Interviewer: The target is a DUF6894 domain-containing protein from Bradyrhizobium sp., possibly one domain of it: MPRYFFNVYHDRALIDDEGEELPDKHTAWKEATMTTGQMLQSMDGSFLPGTEWRLEVTDEFANPLYVIHVIAEKPR

The starting design is a 91-residue minibinder: DTLSPSEAAEAIVRGVREVIKEPGATIVFYLPVEGVRLLVRLVYRLERVRVFLNLGGHLALISISVKKFKEHPEEFKEKLEEAIEEKVELN

Where do they meet?

Designer: The binder lays its sheet against a helical stretch of the target, around E31, T35, Q38, M39, S42 and M43. Beside it are target loops bearing H10, R12 and an acidic run from D16 to E21. Every structure and effect here is predicted, with no binding measurements involved.

Interviewer: F52N with A60F on the binder: keep or toss?

Designer: Toss; predicted binding worsens sharply. Binder F52, on strand 3, rests against target T35, Q38, M39 and S42, a surface that small, polar asparagine hardly reaches. The new F60 only grazes target L14 and M39. Either substitution could contribute.

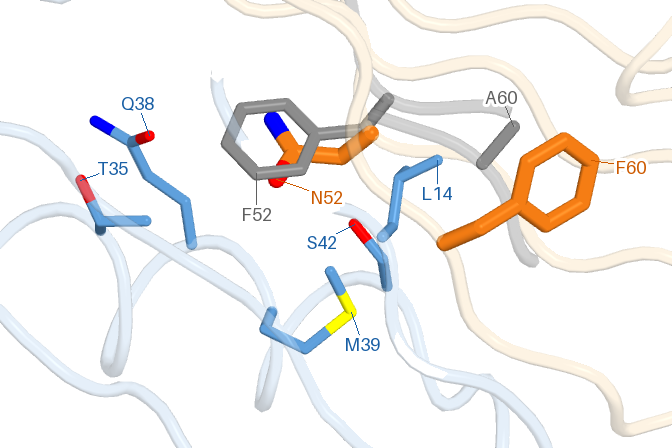
F52N and A60F near target L14, T35, Q38, M39 and S42, with old side chains gray, new ones orange and target residues blue. These views use one predicted model apiece and draw its polar contacts as dashes; some don't hold up in repeat predictions, and the text doesn't count them.

Interviewer: How would you describe the impact of F52N alone?

Designer: Strongly negative, most likely. The variant has no reliably predicted placement on the target. This substitution is enough to do the damage, suggesting that the ring's broad nonpolar face anchors the interface.

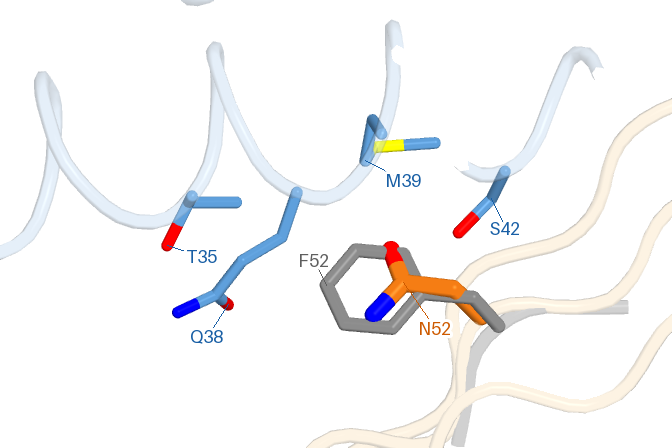
F52N with target T35, Q38, M39 and S42.

Interviewer: Does L46N with I64T weaken binding?

Designer: No, it's predicted to strengthen it, making this the best design so far. Binder loop residue 46 goes from leaning against target E31 to hydrogen-bonding with it, as an amide can with a carboxylate. Position 64, on strand 4, has no lasting target contact either way. I can't divide the credit, and both carry forward.

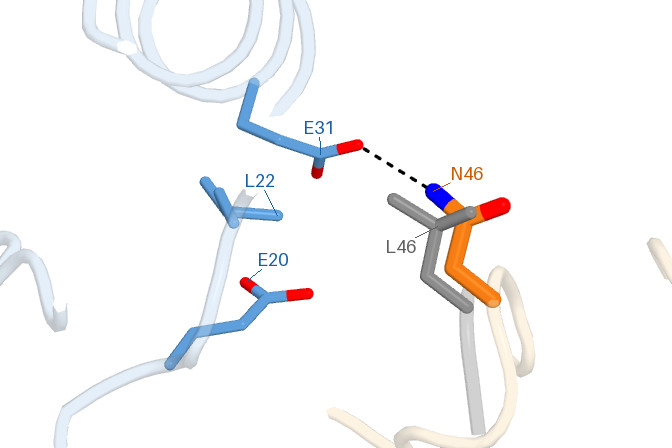
L46N with target E20, L22 and E31.

Interviewer: Might R48P with G57A make this a weaker binder?

Designer: Yes, far weaker in the prediction. Binder R48, on strand 3, forms a salt bridge with target E20 and a hydrogen bond to the target's G19 backbone. Proline merely nestles against target E18 and E20, and with no backbone NH it may disturb the strand. Binder loop residue 57 just brushes target S46 before and after.

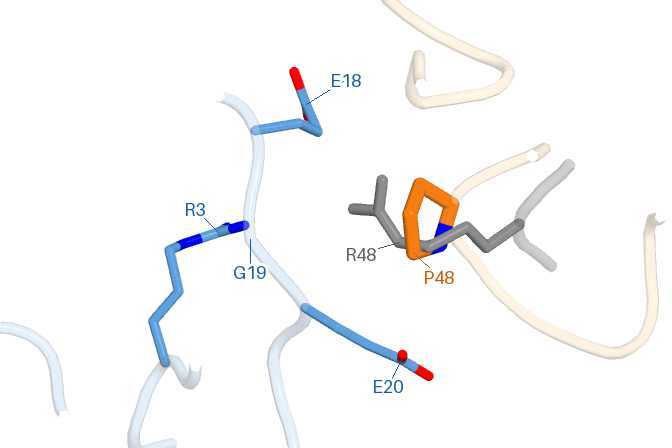
R48P with target R3, E18, G19 and E20.

Interviewer: Keep or toss N54M with H72D?

Designer: Toss; modelled binding falls a long way. Binder N54, on strand 3, hydrogen-bonds to the backbone of target S42 and M43. Methionine touches M43 but has no amide to supply those bonds, which may explain the loss. Binder loop residue 72 stays clear of the target, though its substitution could still matter.

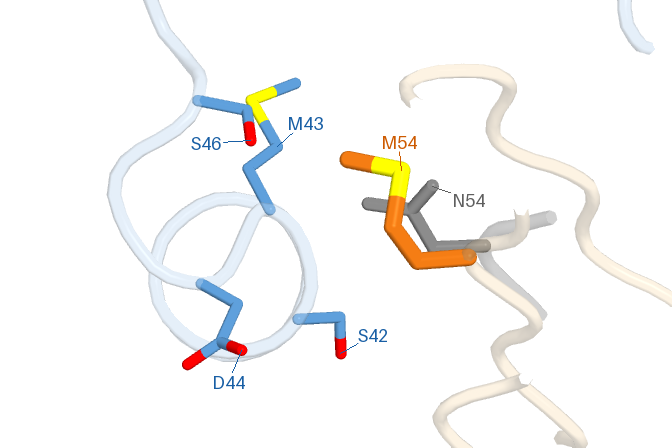
N54M with target S42, M43, D44 and S46.

Interviewer: What impact do L39K and V43Y have?

Designer: Negative, most likely. Both sit on binder strand 2. Lysine trades leucine's contact with target S42 for a salt bridge to target D44 and a hydrogen bond to the target's Q41 backbone. Tyrosine meets target Q38, as valine does. Meanwhile binder F52 loses target T35, and binder L61 loses target M39, so the new bonds may come at the expense of central packing.

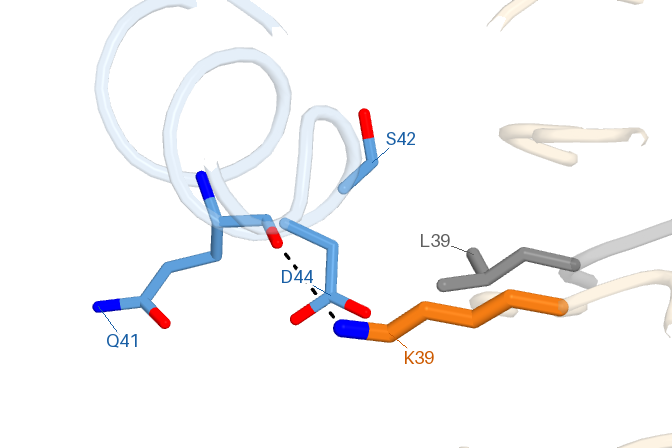
L39K with target Q41, S42 and D44.

Interviewer: Do N54T and L59A weaken binding?

Designer: Yes, the prediction says they do. Threonine keeps the hydrogen bond to the target's S42 backbone but loses the one to M43. On binder strand 4, L59 spans target H10 and M43, whereas alanine reaches only M43. Either loss could be responsible.

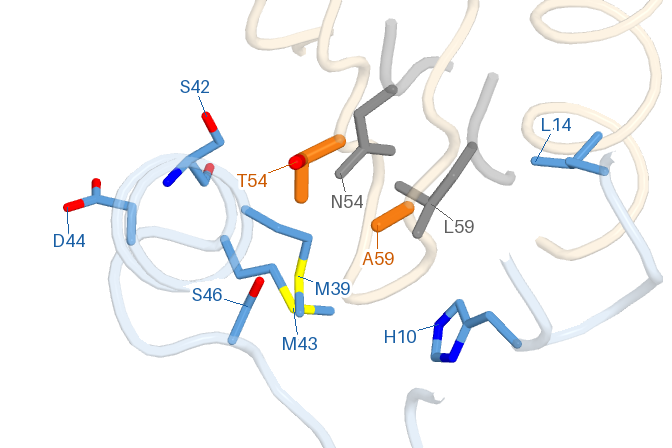
N54T and L59A with target H10, S42 and M43.

Interviewer: I was wondering whether R48M with N54G gives a weaker binder.

Designer: Much weaker, as modelled. Methionine still lies against target E20 but makes none of arginine's polar bonds. Glycine gives up the hydrogen bonds to the target's S42 and M43 backbone and may loosen the strand. Binder F52, L59 and L61 also shed contacts, so the trouble looks widespread.

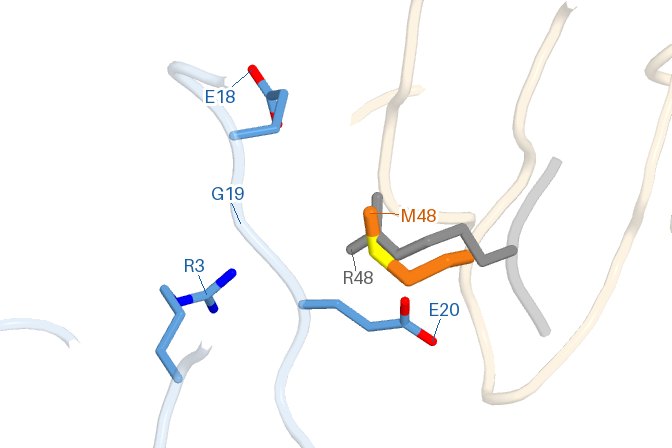
R48M with target R3, E18, G19 and E20.

Interviewer: N46L with E78R: keep or toss?

Designer: Toss; expected binding is far worse. Restoring binder L46 removes the hydrogen bond to target E31, leaving only glancing contact. Position 78, on binder helix 3, doesn't engage the target, but reversing its charge could affect the binder itself. The contacts don't settle which matters.

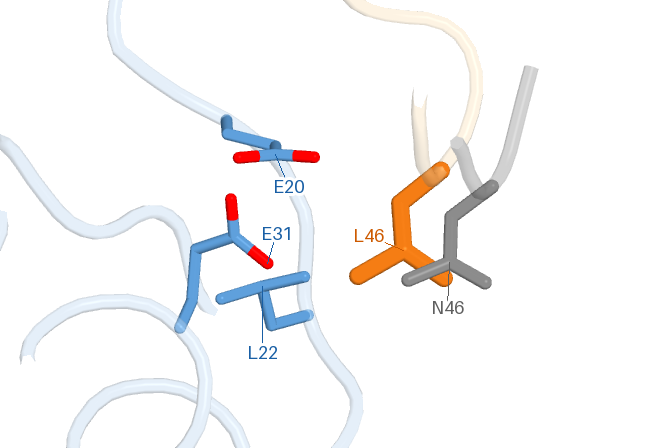
N46L with target E20, L22 and E31.

Interviewer: How would you describe the effect of L39V with S63D?

Designer: Very negative, most likely. The shorter valine keeps target D44 but loses target S42. On binder strand 4, serine only skims target D16 and E18, and aspartate puts a negative charge close to D16. Repulsion and reduced packing are both plausible causes.

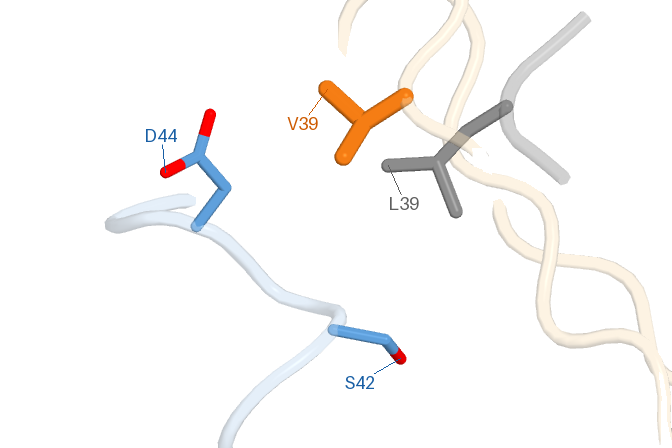
L39V with target S42 and D44.

Interviewer: Does N46L with R48H weaken binding?

Designer: No, predicted binding strengthens, and this becomes the best design so far. Binder L46 again rests against target E31. Histidine gives up the salt bridge with target E20 but stays against that residue and hydrogen-bonds to the target's E21 backbone. It also removes arginine's positive charge from near target R3, which may help. Binder R50 gains a hydrogen bond to target T35. Evidently neither N46 nor R48 is essential, although this doesn't isolate histidine's share.

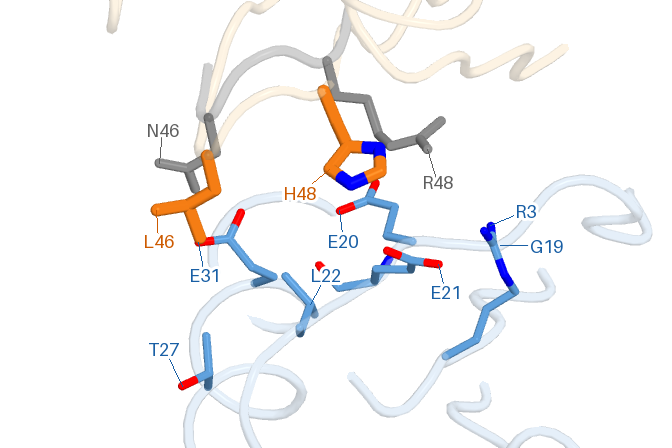
R48H and N46L with target R3, G19, E20, E21 and E31.

Interviewer: Could you tell me whether L59I makes it a weaker binder?

Designer: Yes, it's predicted to be weaker. Isoleucine keeps target M43 and picks up target M39, but loses target H10. It's the same size as leucine and branches nearer the backbone, so shape seems to matter here.

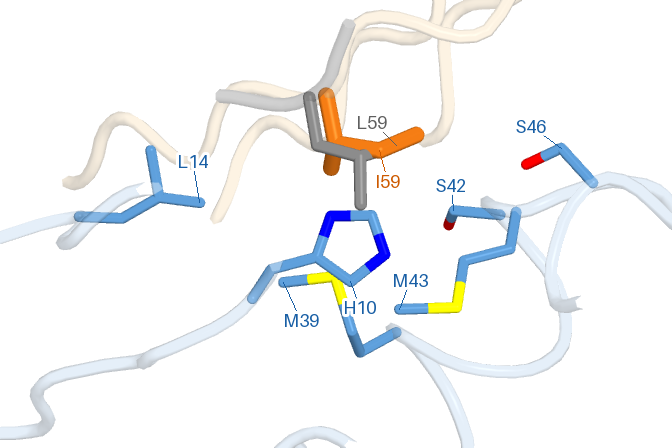
L59I with target H10, M39 and M43.

Interviewer: And K87L, keep or toss?

Designer: Keep; computed binding improves, so it joins the best design so far. K87, on binder helix 3, holds a positive charge near target R12. Leucine scarcely contacts R12, so the gain probably comes from relieving repulsion. Binder H58 now hydrogen-bonds to target D11, and binder L59 forms a backbone hydrogen bond with R12, although binder H48 loses its bond to target E21.

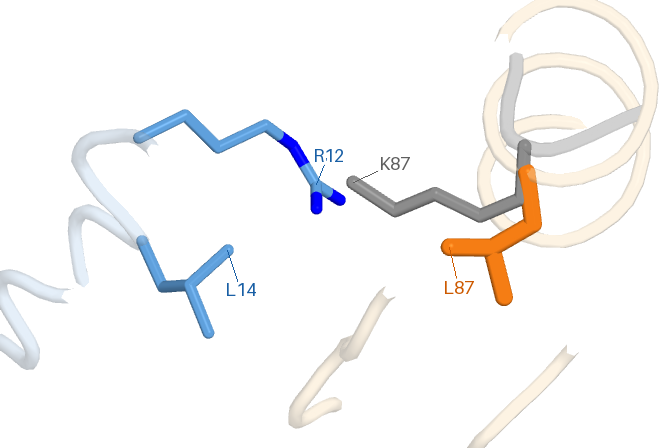
K87L with target R12 and L14.

Interviewer: What's the impact of Y30F with L59V?

Designer: Negative, most likely. On binder strand 1, removing the hydroxyl ends a faint contact with target D44. Valine keeps the backbone bond with target R12 but, like isoleucine, exchanges target H10 for M39. That fits a preference for leucine's reach, though Y30F may contribute.

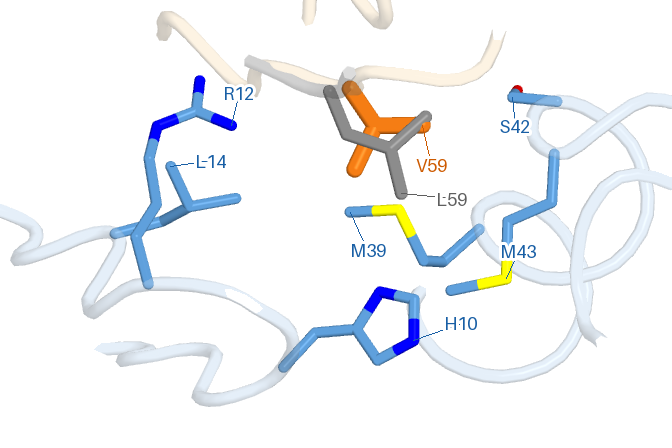
L59V with target H10, R12, M39 and M43.

Interviewer: Do F52W and K68E weaken binding?

Designer: Yes, greatly, by prediction. Tryptophan covers the same target residues as phenylalanine and adds a hydrogen bond to target Q38, but binder L61 loses target M39. K68, on binder helix 2, pairs with target E18, and glutamate breaks that salt bridge. The charge reversal is a reasonable suspect, but the larger ring isn't cleared.

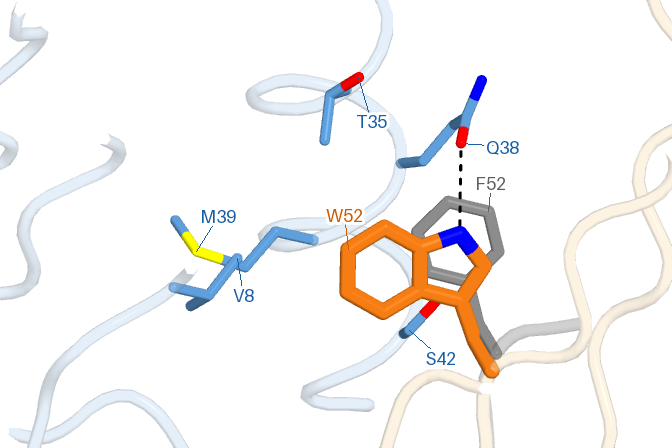
F52W with target T35, Q38, M39 and S42.

Interviewer: I wonder whether L46Y with K68S leaves a weaker binder.

Designer: Yes, weaker in the model. Tyrosine keeps target E31 and extends to target L22 and T27. Serine is short and uncharged, so the salt bridge to target E18 goes, and binder R50 also loses its bond to target T35. Whatever the ring adds apparently doesn't compensate.

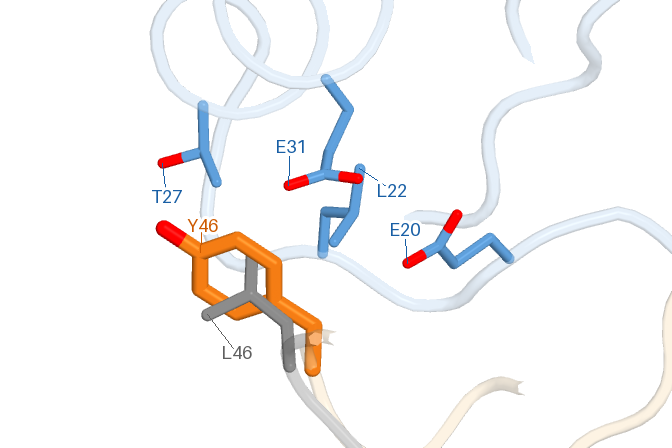
L46Y with target E20, L22, T27 and E31.

Interviewer: Keep or toss R45V with K68D?

Designer: Toss; predicted binding drops steeply. R45, on binder strand 2, forms a salt bridge with target E31 and lies along target M34, and valine hardly reaches either. Aspartate at 68 sets a like charge beside target E18. Both substitutions remove charge pairing, so either could be costly.

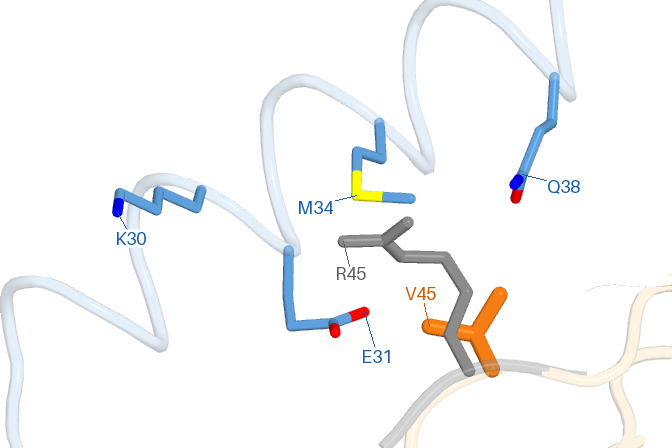
R45V with target E31 and M34.

Interviewer: How would you describe the impact of R45M with G57F?

Designer: Severely negative, most likely. No dependable bound arrangement emerges, so there are no new contacts to read. Methionine can't replace the salt bridge to target E31, and phenylalanine may crowd or strain the binder loop where glycine sits near target H10 and S46. Both explanations are conjecture.

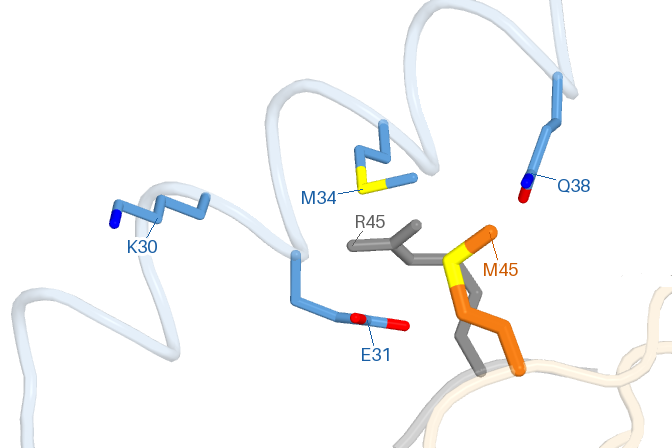
R45M with target K30, E31, M34 and Q38.

Interviewer: Which design comes out best overall?

Designer: The one carrying R48H, I64T and K87L, with position 46 back at its original leucine. It's predicted to bind far better than the start, with a confidently modelled interface: DTLSPSEAAEAIVRGVREVIKEPGATIVFYLPVEGVRLLVRLVYRLEHVRVFLNLGGHLALISTSVKKFKEHPEEFKEKLEEAIEELVELN

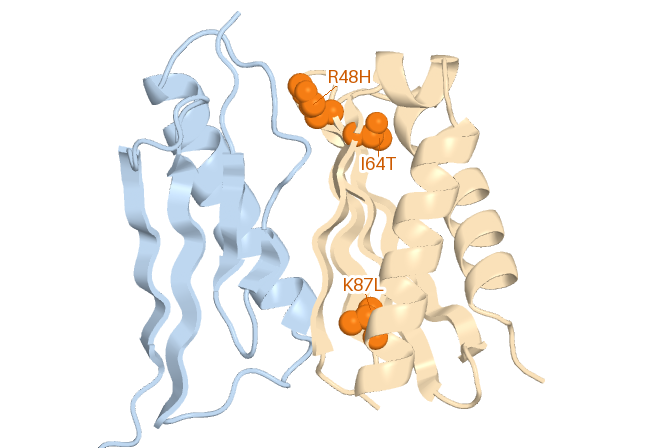
The final complex, with the target pale blue, the binder pale orange and side chains that differ from the start as orange spheres.

Interviewer: What does this target want from a binder?

Designer: The predictions favor a nonpolar center: binder F52 across target T35, Q38, M39 and S42, L59 reaching target H10 and M43, and L61 against target M39. Alongside, they favor binder N54's amide bonding to the target backbone, and leucine at 39 against target S42 and D44.

Around that center, they favor positive side chains facing the target's acids: binder R45 at E31, R50 at E20 and E31, and K68 at E18. Binder H48 fits beside target E20 and E21, and position 46 accepts leucine or asparagine. Near target R12, a neutral residue at binder position 87 does better than lysine.

They disfavor asparagine at binder position 52 and isoleucine at 59. They also argue against acids facing target D16 and E18, proline in strand 3 and enlarging binder G57, though those warnings are less certain because each comes from paired substitutions.